Editing a minibinder against orotidine 5'-phosphate decarboxylase

The target is orotidine 5'-phosphate decarboxylase from Gracilibacillus, or possibly one domain of it: MNKPFYLALDFRTADDVKTFISANDFYGVPVKVGMELFYREGRPMIDWLKQHDHPIFLDLKLHDIPTTVEKAMYNLGSLGVDIVNVHASGGSEMIIAAKRGLEAGSVNKVPKLIAVTILTSMDENVLHKELNIQQPLNVAVERLALLTKESGADGGVVCSAHEVERIKKFVEIHS

The starting binder has 71 residues: MPDRVRGRERILLNPLDTDGSPLRVPPPTEDVSVRQIDDGSGMPSFQIELNAAGATPSERRRRVLDAVRRI

Computed backbone of the complex, before any changes:
């Protein structure tokens, strides 16, 4: 596989996941586990995936005060997943605390920490009128990407596949 | 759901890293189509529809991963 892609396991139950993986011989393929599956199945789902050699992106987008995120990330680090994430809008102190918790909780390898800038479900109207952020959407994304890099996250501040390289170059130039 | 759609899988992929090359939607084949979708997750997404009635699991794997390589 020339580019890192993750199979999104957007299933409700572990049985649906196992059926999907066996029906397509997807053992060992990188997967993304989100809130629906993780909140229902928890650690046993992660353990099963690791037993079958799947790299795991645990996509929970943590967002809380720094001490809470640090403690939660300690627990996530102990799961042996490969990537975790936060909302960049939690600010630099939260992002720093997240990385600190991951490092303290991890045994063999520290998961990469990425931050999500603005969700693709949000448009200019939501950003301006509901969140009271009066910057153009692109500017808000760029600012959060810089914040993420400066706070020591491992990168991956992504809104869209075709924007990834532009945002990376912007961060490199302005950091 | 019974076997009515067993040959058609909606497989969602999220790119997480790139070398700066544009991602693209490859032309469809009889067995596989790809489209870029917005699933609202805050991550770019691609949907692969696999029409693989009668295909073995290994054949399904190969067809999907080949399609991913062309993205």
């Amino acid at each position: 596989m020339n580019k890192p892609f993750y199979l999104a396991l957007d299933f409700r139950t572990a049985d649906d996941v196992k059926t999907f993986i066996s029906a397509n011989d997807f053992y060992g393929v990188p997967v993304k586990v989100g809130m629906e599956l993780f909140y229902r199945e928890g650690r046993p789902m992660i353990d099963w995936l690791k037993q079958h050699d799947h790299p795991i992106f645990l996509d929970l987008k943590l967002h809380d005060i720094p001490t809470t995120v640090e403690k939660a990330m300690y627990n996530l680090g102990s799961l042996g997943v490969d990537i975790v994430n936060v909302h960049a809008s939690g600010g630099s102190e939260m992002i720093i605390a997240a990385k600190r918790g991951l490092e303290a909780g991890s045994v063999n390898k520290v998961p990469k920490l990425i931050a999500v800038t603005i969700l693709t479900s949000m448009d200019e109207n939501v950003l301006h009128k509901e969140l009271n952020i009066q910057q153009p959407l692109n500017v808000a994304v760029e600012r959060l990407a810089l914040l993420t890099k400066e706070s020591g996250a491992d990168g991956g501040v992504v809104c869209s596949a075709h924007e990834v390289e532009r945002i990376k170059k912007f961060v490199e130039i302005h950091s | 759901m019974p076997d009515r759609v067993r040959g058609r899988e909606r497989i969602l992929l999220n790119p997480l890293d790139t070398d700066g090359s544009p991602l693209r939607v490859p032309p469809p084949t009889e067995d596989v189509s790809v489209r870029q979708i917005d699933d609202g997750s805050g991550m770019p997404s691609f949907q692969i529809e696999l029409n693989a009635a009668g295909a073995t699991p290994s054949e399904r794997r190969r067809r999907v991963l080949d399609a991913v390589r062309r993205i």

At the site, the binder's first strand pairs with a target strand through backbone hydrogen bonds to Y6 and A8. The binder's second helix covers target F5 and the stretch from A23 to F26, while a binder loop reaches toward target T120. All structures and outcomes here are computed predictions, not measurements. Each round edits the template, meaning the best design so far, and is judged against it.

Round 1 combines L12K and R69E, and the result is superior by the score. On the binder strand, K12 keeps leucine's backbone hydrogen bond to target A8, packs against that residue and adds a salt bridge to target D10. Helix position 69 only grazes the target before and after. The salt bridge is a plausible source of the gain, but neither edit is tested alone. Both enter the template.

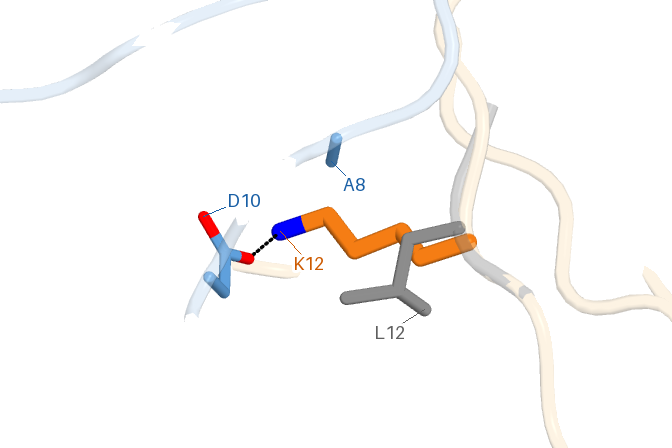
L12K beside target A8 and D10, with the old side chain in gray, the new one in orange and target residues in blue. In every panel, a dashed line is a polar contact in that particular model; the text counts only contacts that most of the models share.

Round 2 tries K12H with P15E, which is inferior by the score. Histidine hydrogen-bonds to target D10 in place of the salt bridge, as suits a mostly neutral side chain. Further along the binder strand, E15 brushes target P4 and F5, much as proline does. Either edit could carry the cost.

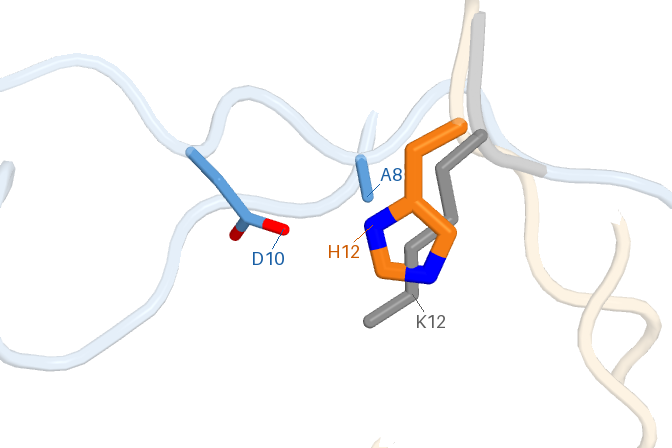
K12H beside target A8 and D10.

Round 3 makes R61D alone, and by the score it is far inferior. From the binder helix, arginine hydrogen-bonds to the backbone of target D25 and Y27 and lies against D25 and F26. The aspartate variant has no reliably predicted placement, so its contacts are unknown. A short acid probably cannot replace those bonds and may be repelled by target D25.

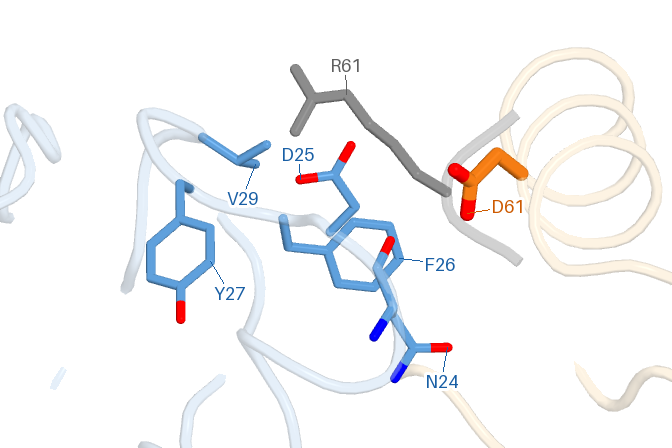
R61D with target N24, D25, F26, Y27 and V29.

In round 4, S21E and L65M leave the score about level. Binder loop residue E21 turns a glancing contact with target K3 into a salt bridge. In the helix, M65 reaches target F26 and V29 as well as the F5 that leucine touches. The added contacts bring no clear benefit, and neither edit is kept.

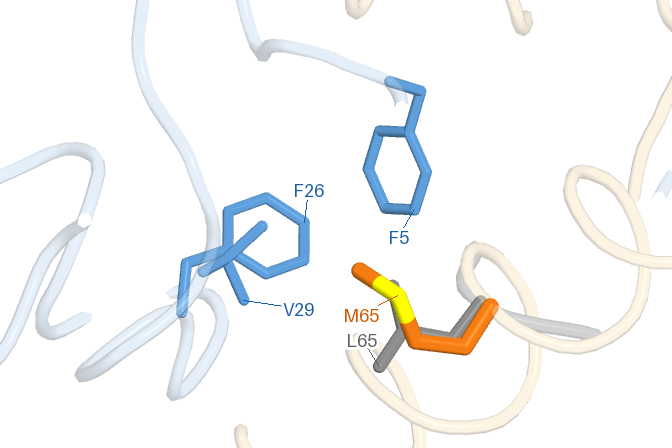
L65M with target F5, F26 and V29.

Round 5 pairs N14D with M43Y and comes out inferior by the score. Strand residue D14 keeps the backbone bond to target Y6 and trades a hydrogen bond with target K32 for a salt bridge. In the binder loop, methionine touches target K32, F57 and V158, whereas tyrosine retains only V158. The rigid ring may fit less well than a flexible chain.

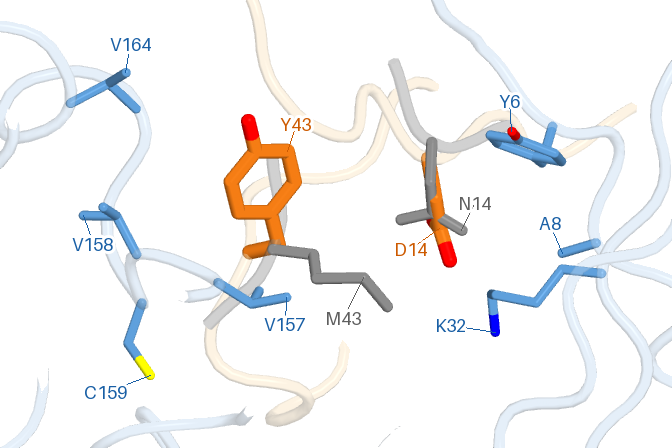
M43Y and N14D with target Y6, K32, V158 and nearby residues.

Round 6 takes N14D with P15L, and the score is essentially unchanged. D14 again forms its salt bridge with target K32, while L15 rests against target M1, K3 and F5, where proline makes little contact. This points toward M43Y as the earlier problem, although leucine could be masking a cost of D14. The template stands.

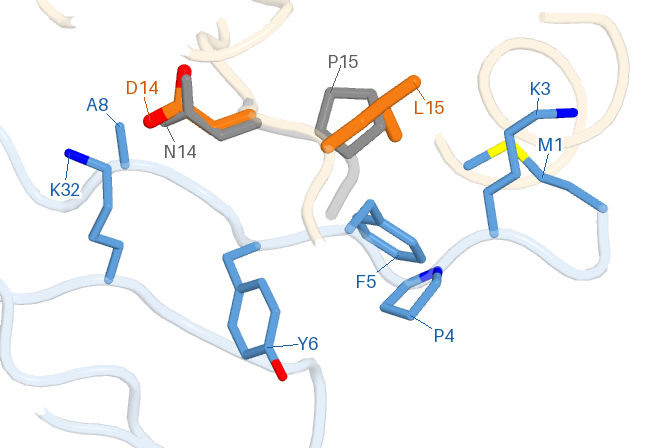
N14D and P15L with target M1, K3, F5, Y6, K32 and their neighbors.

Round 7 makes P15V, which proves superior by the score. Valine packs against target M1 and K3, replacing proline's faint contact with P4 and F5. Binder D17 and D19 gain salt bridges to target K3 and binder S21 gains a hydrogen bond to it, while binder G40 loses its bonds to target T120 and S121. Valine suits strands and may help position the following loop around K3. P15V joins the template.

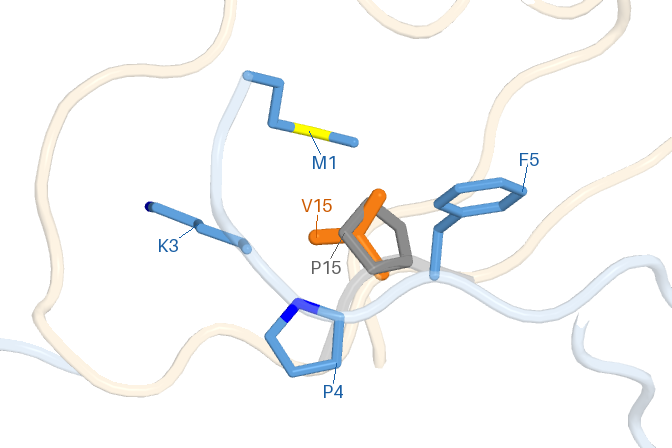
P15V with target M1, K3, P4 and F5.

Round 8 tests V15E, and the score rates it inferior. Glutamate lies against target P4 and F5 instead of M1 and K3, and binder D17 and D19 lose their salt bridges to K3. A new bridge from D17 to target K112 apparently does not compensate, which supports the idea that the arrangement around K3 matters.

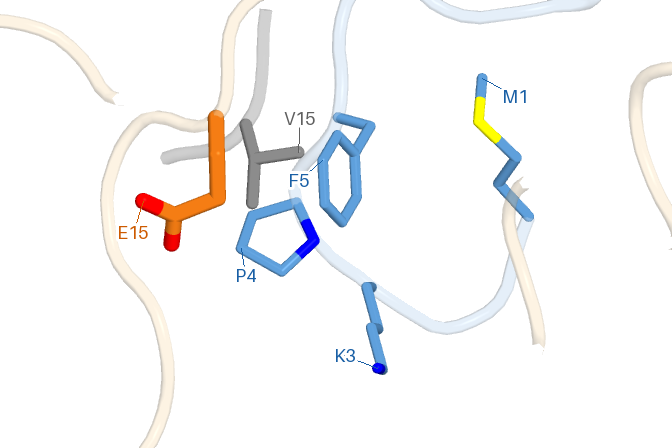
V15E with target M1, K3, P4 and F5.

With D38A in round 9, the score holds about steady. The binder's loop aspartate only skims target T120 in this template, and alanine makes no lasting contact. That side chain seems to contribute little, and the edit is not adopted.

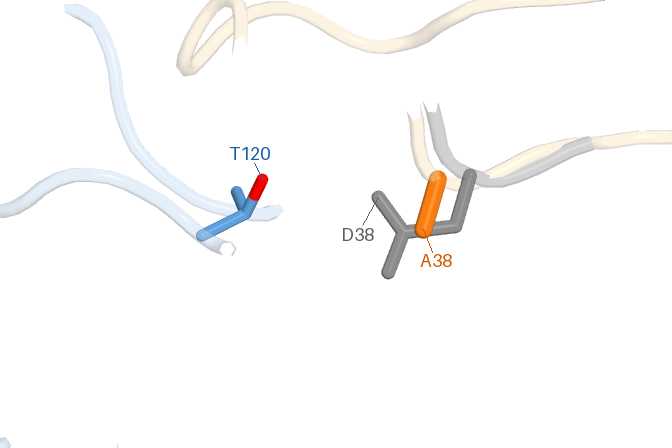
D38A near target T120.

Round 10 brings D19K and P57Y, an inferior pair by the score. Binder position 19 swaps its salt bridge with target K3 for one with target E172. In the binder helix, proline sits against target A23, N24 and D25, but tyrosine touches only A23. The binder also shifts, and its D17 lets go of K3. With both patches disturbed, the blame cannot be divided.

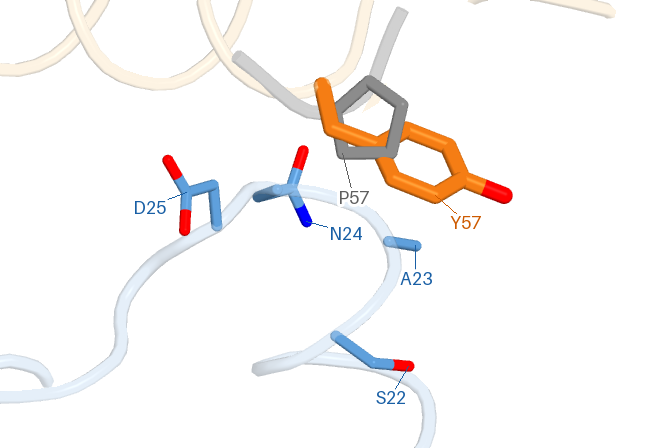
P57Y with target S22, A23, N24 and D25.

Round 11 combines P57L and V68L, and this design is far inferior by the score. L57, like tyrosine, keeps only target A23, while helix residue L68 contacts target F5 as valine does. Binder V15 and D17 lose packing at the target's N-terminus. Extra bulk on the helix may unsettle the wider interface, though the contacts do not explain why the drop is so large.

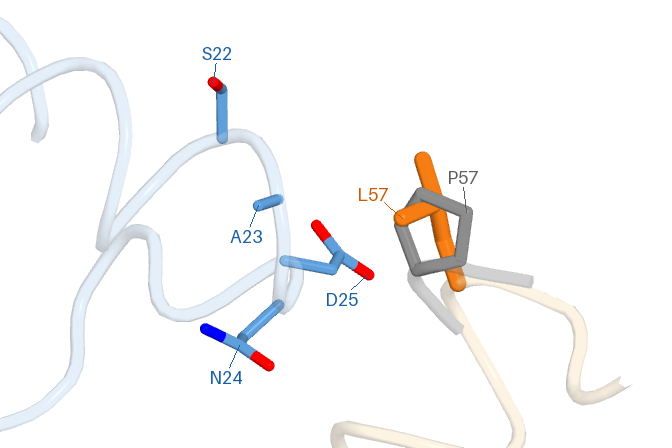
P57L with target S22, A23, N24 and D25.

Round 12 tries L65M alone and roughly ties the template by the score. Methionine again extends the contact from target F5 to F26 and V29, but binder R61 loses a backbone hydrogen bond to target N24. The changes may cancel, and leucine stays.

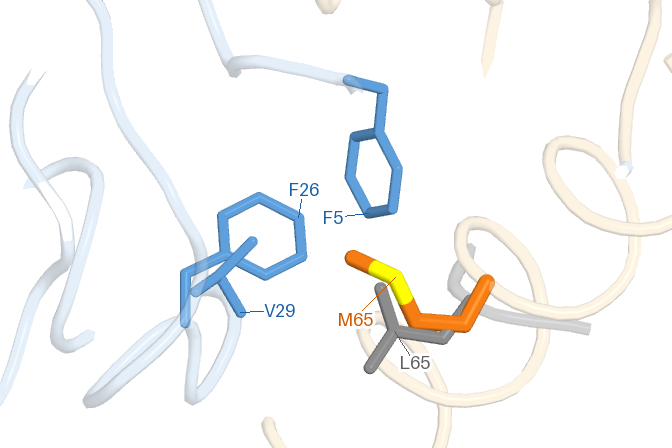
L65M beside target F5, F26 and V29.

In round 13, T18D and P57A make no real difference to the score. Binder loop position 18 gives up packing on target P4 for a light touch on K3. A57 loses target A23 but holds N24 and D25, which tyrosine and leucine both give up. Small size may be what position 57 needs, although each of these variants includes a second edit. Neither edit is carried forward.

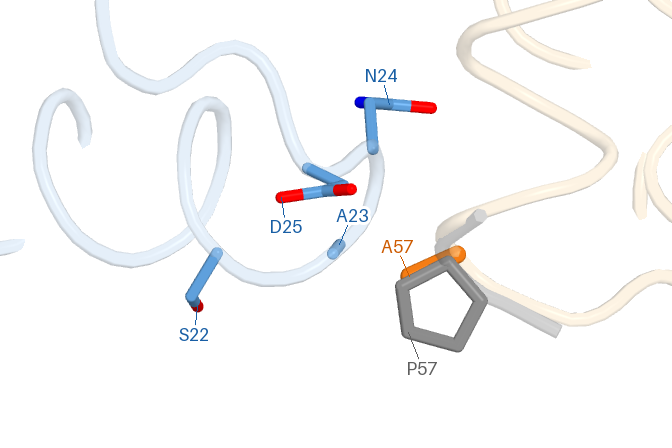
P57A with target S22, A23, N24 and D25.

Round 14 introduces S21D and G40F, on a par with the template by the score. D21 keeps the backbone hydrogen bond to target K3 but loses serine's side-chain bond. F40 leans on target S121, where glycine only brushes L119 and T120. These binder loop positions appear tolerant, and the template is unchanged.

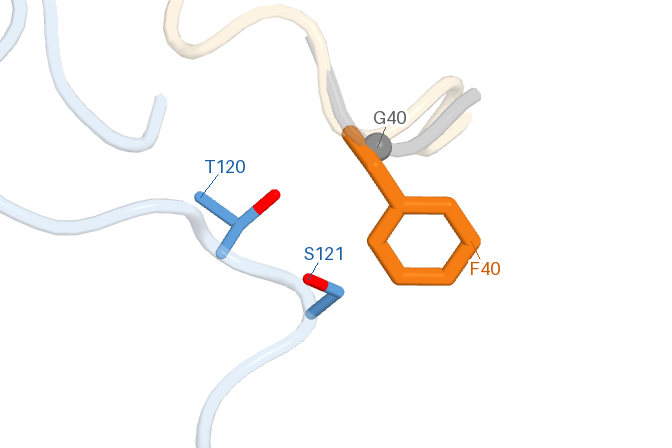
G40F with target T120 and S121.

Round 15 pairs K12R with L13N, and the outcome is inferior by the score. Arginine preserves the backbone bond to target A8 and the salt bridge to D10 but stops packing against A8. N13 still meets target L7, now placing a polar amide against a hydrophobic side chain. Binder D17 also loses its bridge to target K3. The polarity mismatch is a reasonable suspect, but arginine may contribute.

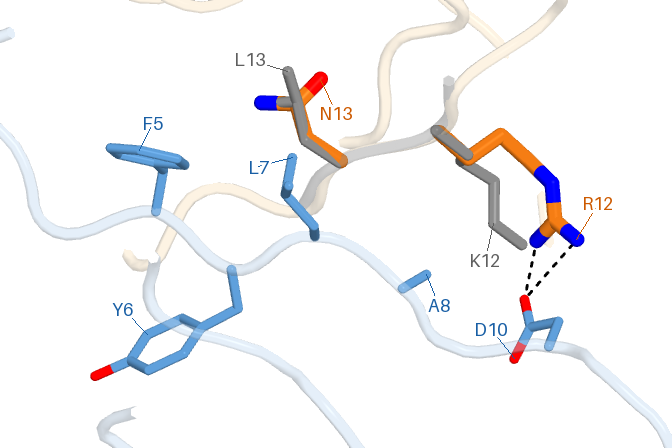
K12R and L13N with target F5, Y6, L7, A8 and D10.

The best design overall carries L12K, P15V and R69E. It is far superior to the start by the score, and its interface is predicted with confidence.

Its sequence is: MPDRVRGRERIKLNVLDTDGSPLRVPPPTEDVSVRQIDDGSGMPSFQIELNAAGATPSERRRRVLDAVERI

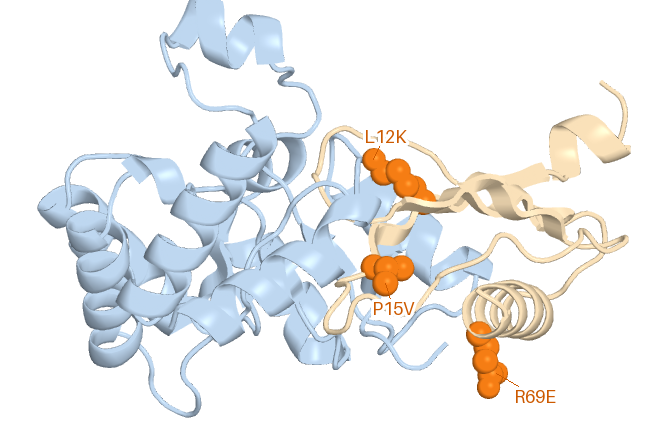
The final complex, with the target in pale blue, the binder in pale orange and side chains that differ from the start as orange spheres.

For this target, the predictions favor a binder strand paired with target Y6 and A8, with lysine at binder position 12 facing target D10 and hydrophobic side chains at 11 and 13 against target F20, F26 and L7. They favor valine at binder position 15, followed by acids at 17 and 19 that meet target K3. On the binder helix, they favor arginine at 61 to bond to the target backbone, probably a small residue at 57, and nonpolar residues at 64, 65 and 68 over target F5 and F26.

The clearest things to avoid for predicted binding are aspartate at binder position 61 and glutamate at 15. Bulk at 57 or 68, tyrosine at 43, lysine at 19, asparagine at 13 and replacements for K12 are also suspect, though only from paired edits. Extra contacts at binder positions 21, 40 and 65 bring no clear predicted gain.